Side-chain changes in a minibinder for a bacterial acetyltransferase

The starting design was a 67-residue minibinder that laid its first two helices against a bacterial acetyltransferase, with a small contribution from its third. Every structure and every effect on binding described here was predicted by computation, and none was measured.

Target sequence: MVIKVLFEIKLWVFWFVKSVPGNIGCALRRAVLPAAIAKGAKVWDGVQIDMPSKLRIGLRTSINRGTILNCGGGITIGDDVLIGPDVIVYSQNHNYKDASRLVAEQGYSFAPVVIGDDVWIAARAVILPGVELGRGAVVASGAVVTKNVPPYTLVGGVPARALGRRTSDSDPQSSTT

Starting binder sequence: SMIMRTSMYIIHFAVSHDEEKVRQFYRLLEIFQENGGRLSPEDEAEVSRLLEEFKAAGKEMERRLAI

Binder helix 1 rested on a largely hydrophobic helical surface that included target Ile9, Trp12, Val13 and Phe16. Helix 2 ran across the site, with its Tyr26 among target Lys10, Val13, Phe14, Val32 and Pro34. On one side, binder Glu19 and Arg23 made polar contacts around target Arg30. On the other, binder Glu30 and Glu34 met the target loop from Met51 to Lys54. Each candidate was made from the best design so far and compared with it.

The first candidate changed binder Ile3 to Arg and Ile11 to Met, and computed binding stayed about level. Both positions lay in helix 1. Arg3 kept the isoleucine's contacts with target Glu8 and Ile9 but lost Trp12, while Met11 covered target Val13 and Phe16 as Ile11 had. Although arginine can pair with glutamate, no salt bridge to target Glu8 appeared. Neither change was kept.

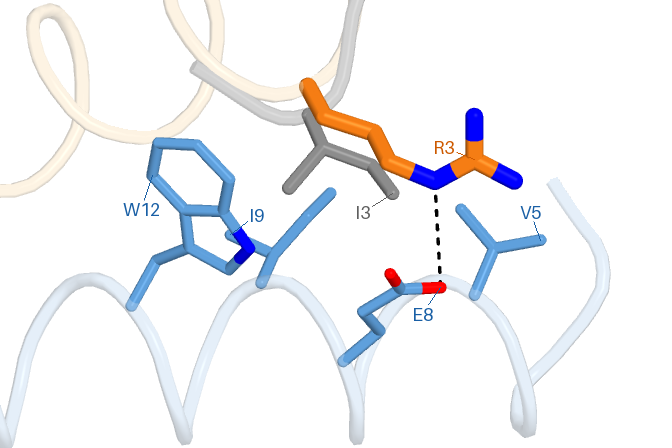
Binder Ile3 to Arg near target Glu8, Ile9 and Trp12, with the old side chain gray, the new one orange and target residues blue. In every panel, a dashed line is a polar contact in that particular model; only those that persist from model to model count as bonds in the text.

Changing binder Val22 to Leu, in helix 2, made predicted affinity far lower. Valine had rested against target Val32, whereas the leucine version could not be placed reliably on the target, leaving no new contacts to examine. Leucine is longer and branches farther from the backbone, so it may have outgrown the available space. Valine stayed.

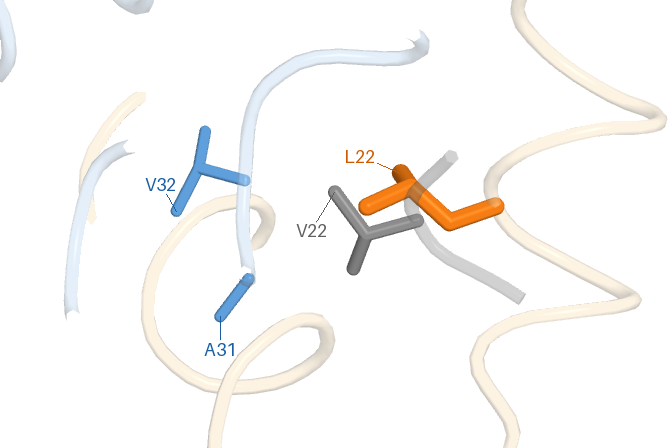
Binder Val22 to Leu beside target Ala31 and Val32.

With binder Glu30 changed to Lys, computed binding went down sharply. This helix 2 glutamate had lain along target Met51, Pro52 and Ser53, hydrogen bonding to both the backbone and the side chain of the serine. Lysine only grazed target Ser53 and Lys54, and farther along the helix, binder Glu19 and Val22 lost their contacts. A lysine side chain cannot accept hydrogen bonds as a carboxylate does, and target Lys54 may also have repelled it. The change was dropped.

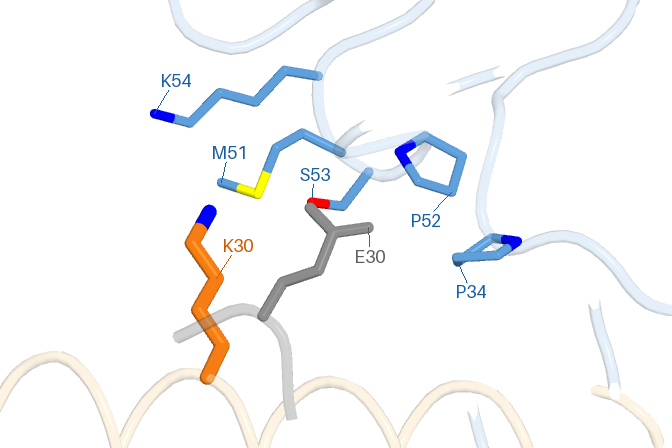
Binder Glu30 to Lys at the target loop spanning Met51 to Lys54.

The candidate carrying binder Glu19 to Arg ranked lower. Near the start of helix 2, glutamate had formed a salt bridge with target Arg30. Arginine hydrogen bonded to that residue's backbone instead, but brought two positive charges close together. Neighbouring contacts shifted as well, and binder Val22 parted from target Val32. The charge reversal probably cost more than the new contacts returned, and the starting design remained the best so far.

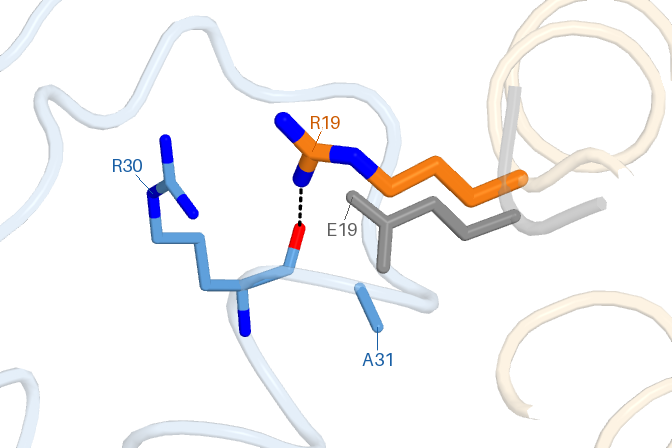
Binder Glu19 to Arg next to target Arg30 and Ala31.

Changing binder Arg27 to Met, in helix 2, made predicted affinity far higher. Arginine had scarcely reached target Pro34 and Ser53, while methionine settled against both. A flexible, uncharged side chain can cover a proline ring without the cost of taking a charge out of water, which may explain the gain. It came despite lost contacts between binder Ile11 and target Val13 and between binder Phe25 and target Leu6. This candidate became the best design so far.

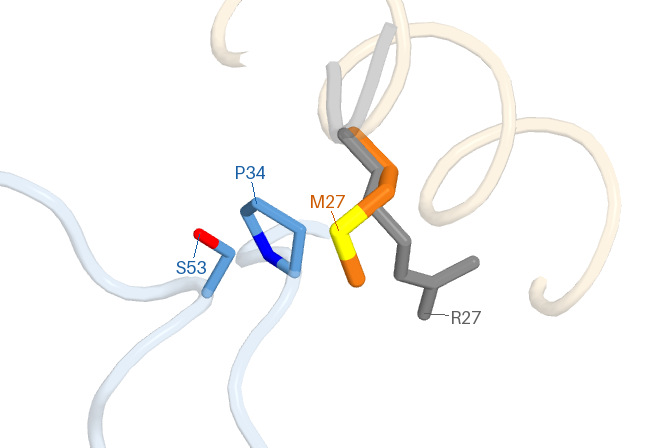
Binder Arg27 to Met beside target Pro34 and Ser53.

When binder Ala14 was changed to Trp, computed binding fell steeply. The helix 1 alanine had sat just at the edge of contact with target Ala31 and Val32. With tryptophan, no dependable model of the complex emerged. A likely reading is that the gap beside the methyl group was much too small for an indole ring, since a lightly touching residue need not have room to grow. Alanine was retained.

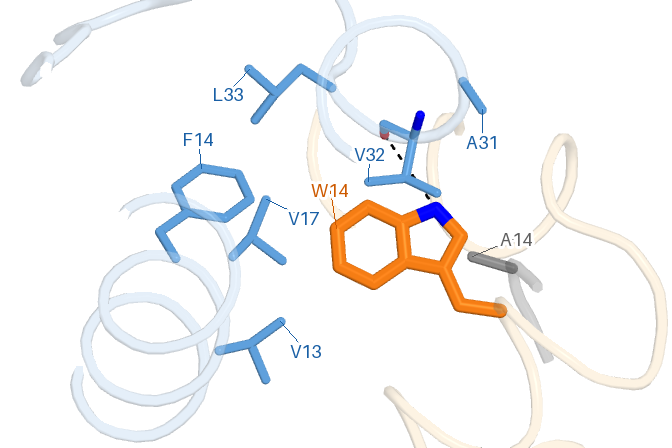
Binder Ala14 to Trp among target Val13, Val17, Ala31 and Val32.

The candidate with binder Tyr26 changed to Phe ranked higher. The ring kept the same target neighbours, Lys10, Val13, Phe14, Val32 and Pro34, and lacked only its hydroxyl. Elsewhere, binder Ile10 and Ile11 came against target Val13, and binder Glu30 reached target Lys10. Removing a polar group from this mostly nonpolar pocket plausibly let both helices sit more snugly. Phe26 was carried forward with Met27.

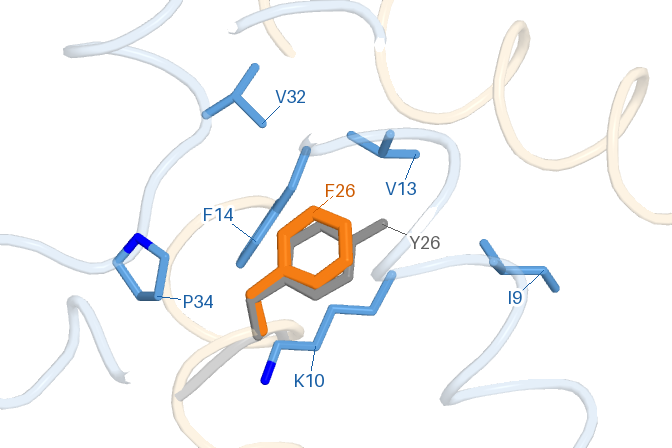
Binder Tyr26 to Phe among target Lys10, Val13, Phe14, Val32 and Pro34.

Predicted affinity was essentially unchanged by binder Ile11 to Leu. In the best design so far, this helix 1 isoleucine touched target Val13, Phe16 and Val17. Leucine held on to Val13 and Phe16, while binder Ile10 slipped away from target Val13. Together with the earlier methionine, this suggested that the patch accepted several hydrophobic shapes of similar size. Ile11 remained.

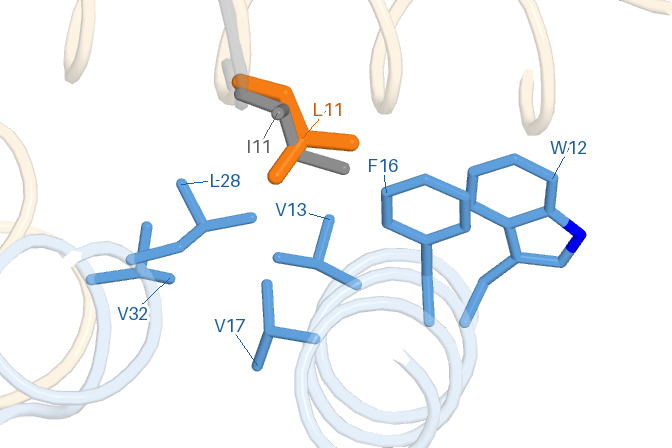
Binder Ile11 to Leu facing target Val13, Phe16 and Val17.

Two binder changes came together next, Phe32 to Ala and Leu51 to Met, and computed binding went up. In helix 2, Phe32 had contacted target Ile3 and Phe7, and alanine kept only Phe7. In helix 3, Leu51 had leaned on target Met1, whereas methionine merely brushed target Met1 and Leu6. Binder Leu29 gained contact with target Lys10, but the thinner contacts at the changed positions did not explain the gain, and neither change could be credited alone. Both entered the best design so far.

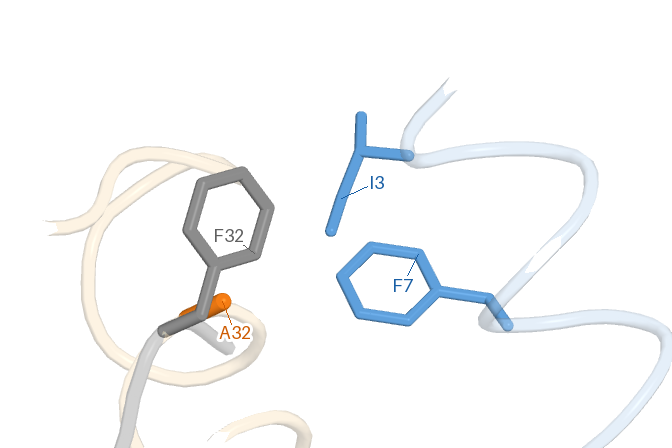
Binder Phe32 to Ala near target Ile3 and Phe7.

A candidate changing binder Val22 to Met ranked far lower. Methionine still touched target Val32, but in helix 1, binder Met8 lost target Phe16 and binder Ile11 lost target Val13 and Val17. The longer side chain may have propped that helix away from the target. Leucine had also fared badly here, which suggested that compact size mattered as well as hydrophobicity. Val22 was kept.

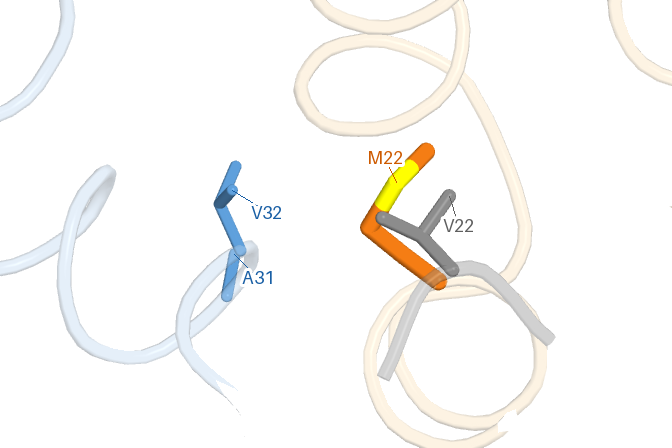
Binder Val22 to Met beside target Ala31 and Val32.

Computed binding hardly moved when binder Glu34 was changed to Ala. Toward the end of helix 2, glutamate had touched target Met51 and formed a salt bridge with target Lys54. Alanine gave up the bridge and kept only a glancing contact with target Met51. Salt bridges open to water often contribute little because water solvates the separate charges well, and that may have applied here. The change was not adopted.

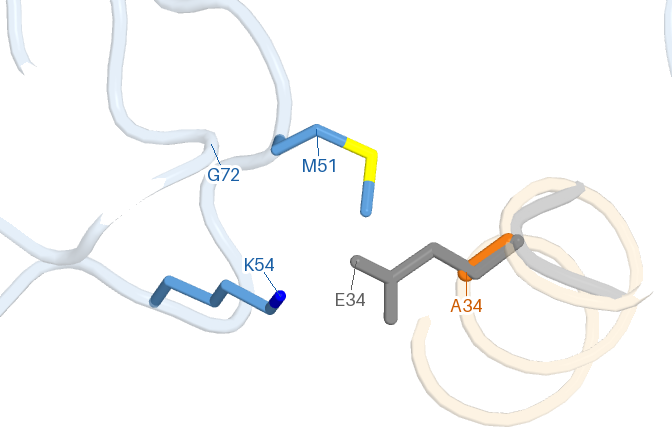
Binder Glu34 to Ala near target Met51 and Lys54.

For binder Glu30 to Thr, predicted affinity was lower. By this stage the glutamate had a salt bridge to target Lys10 in addition to its hydrogen bonds with target Ser53. Threonine made neither kind of interaction and only skimmed the loop. Helix 1 also lost contacts, although binder Glu19 regained its bridge to target Arg30. Taken with the lysine result, this implied that the site favored glutamate's combination of reach and negative charge, and Glu30 stayed.

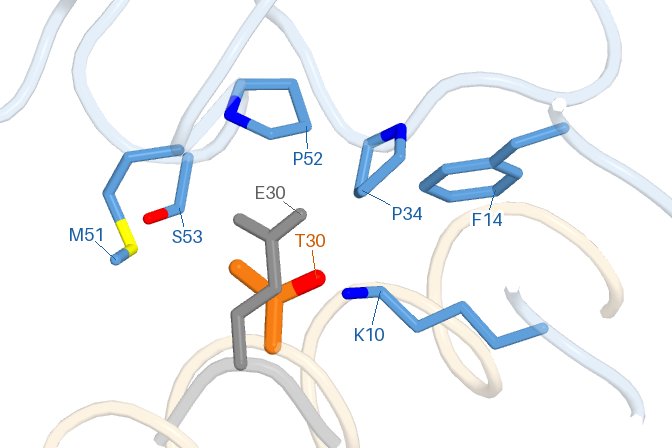
Binder Glu30 to Thr with target Lys10, Met51, Pro52 and Ser53.

The pairing of binder Glu34 to Asp with Lys55 to Arg ranked about level with the best design so far. The shorter aspartate preserved the salt bridge to target Lys54 but left target Met51, which binder Gln33 now touched. In helix 3, Lys55 had been in faint contact with target Met1, and arginine found no lasting partner. Both changes conserved charge at apparently tolerant positions, and neither was carried forward.

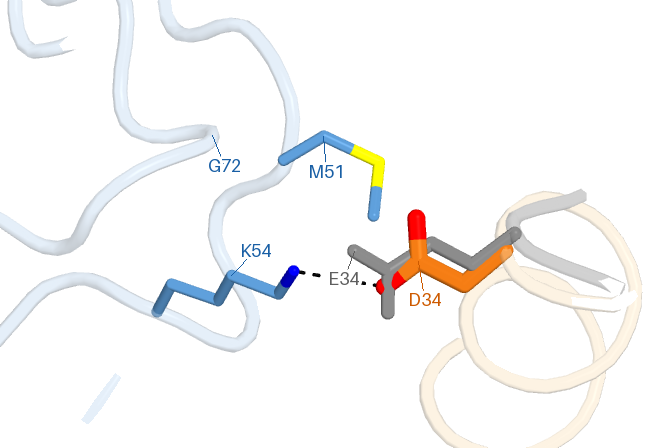
Binder Glu34 to Asp near target Met51 and Lys54.

Changing binder Met2 to Leu left predicted affinity much as it was. At the beginning of helix 1, methionine by now only grazed target Val5, and leucine made no consistent contact with the target. There was probably little interaction to lose, and Met2 was retained.

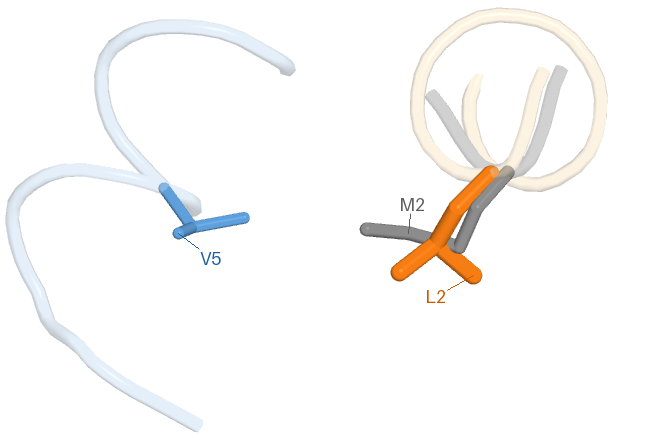
Binder Met2 to Leu near target Val5.

With binder Lys55 changed to Met, computed binding held steady. The lysine's marginal contact with target Met1 disappeared, and methionine established nothing in its place. A hydrophobic side chain generally helps binding when it has a surface to cover, and this helix 3 position seemed too remote to offer one. The change was set aside.

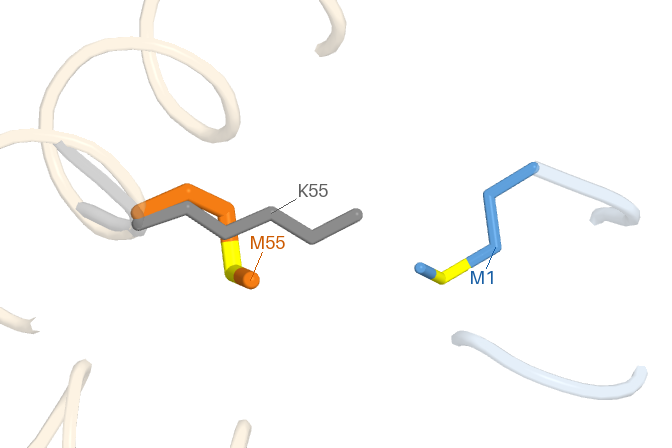
Binder Lys55 to Met near target Met1.

The candidate combining binder Phe25 to Tyr and Phe26 to Ser, both in helix 2, ranked far lower. Position 25 stayed peripheral, with tyrosine brushing target Ile9 as well as Leu6. Ser26 still touched target Phe14 and Pro34 but no longer reached Lys10, Val13 or Val32, and binder Glu30 lost its salt bridge to target Lys10. Replacing a ring with a small polar group probably left the pocket underfilled, although the paired changes could not be judged separately. Both were discarded.

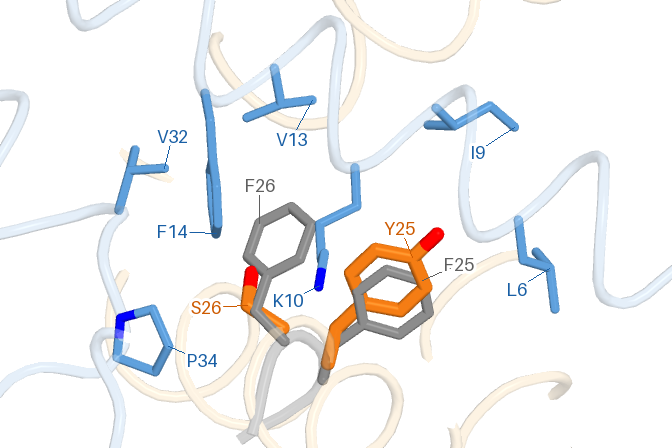
Binder Phe26 to Ser and Phe25 to Tyr with target Leu6, Lys10, Val13, Phe14, Val32 and Pro34.

Predicted affinity showed no clear shift for binder Met51 to Glu. The helix 3 methionine had lightly touched target Met1 and Leu6. Glutamate lay against target Met1, while binder Ile11 lost target Val17. That a charge was tolerated suggested this position did not depend on hydrophobic burial against the target. The binder kept its methionine.

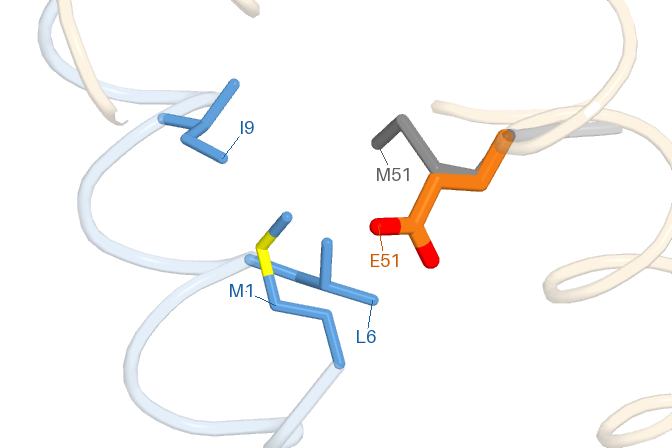
Binder Met51 to Glu near target Met1, Leu6 and Ile9.

The best design overall carried Tyr26 to Phe, Arg27 to Met, Phe32 to Ala and Leu51 to Met. It ranked far higher than the starting design, and its interface was predicted with confidence.

Final binder sequence: SMIMRTSMYIIHFAVSHDEEKVRQFFMLLEIAQENGGRLSPEDEAEVSRLMEEFKAAGKEMERRLAI

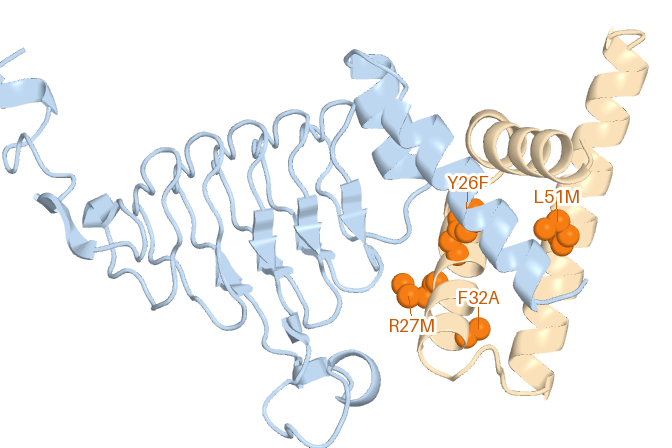
The final complex, with the target pale blue, the binder pale orange and side chains that differ from the start as orange spheres.

Against this target, the predictions favored a binder anchored by helix 2. They preferred phenylalanine at binder position 26, in the pocket around target Val13, Phe14 and Val32, and uncharged methionine at 27, against target Pro34 and Ser53. Position 30 did best with glutamate, which linked target Ser53 and Lys10, and position 22 with compact valine. Binder Arg23 supplied hydrogen bonds to the target backbone, though it was never varied. Helix 1 added hydrophobic cover for target Val13 and Phe16, with a medium-sized nonpolar residue at binder position 11. Binder Ala32 and Met51 were favored as a pair, while the further changes tried at positions 2, 34, 51 and 55 mattered little. The predictions argued against longer side chains at binder position 22, a bulky ring at 14, a positive charge at 19 or 30, a short neutral residue at 30 and, most likely, a small polar one at 26.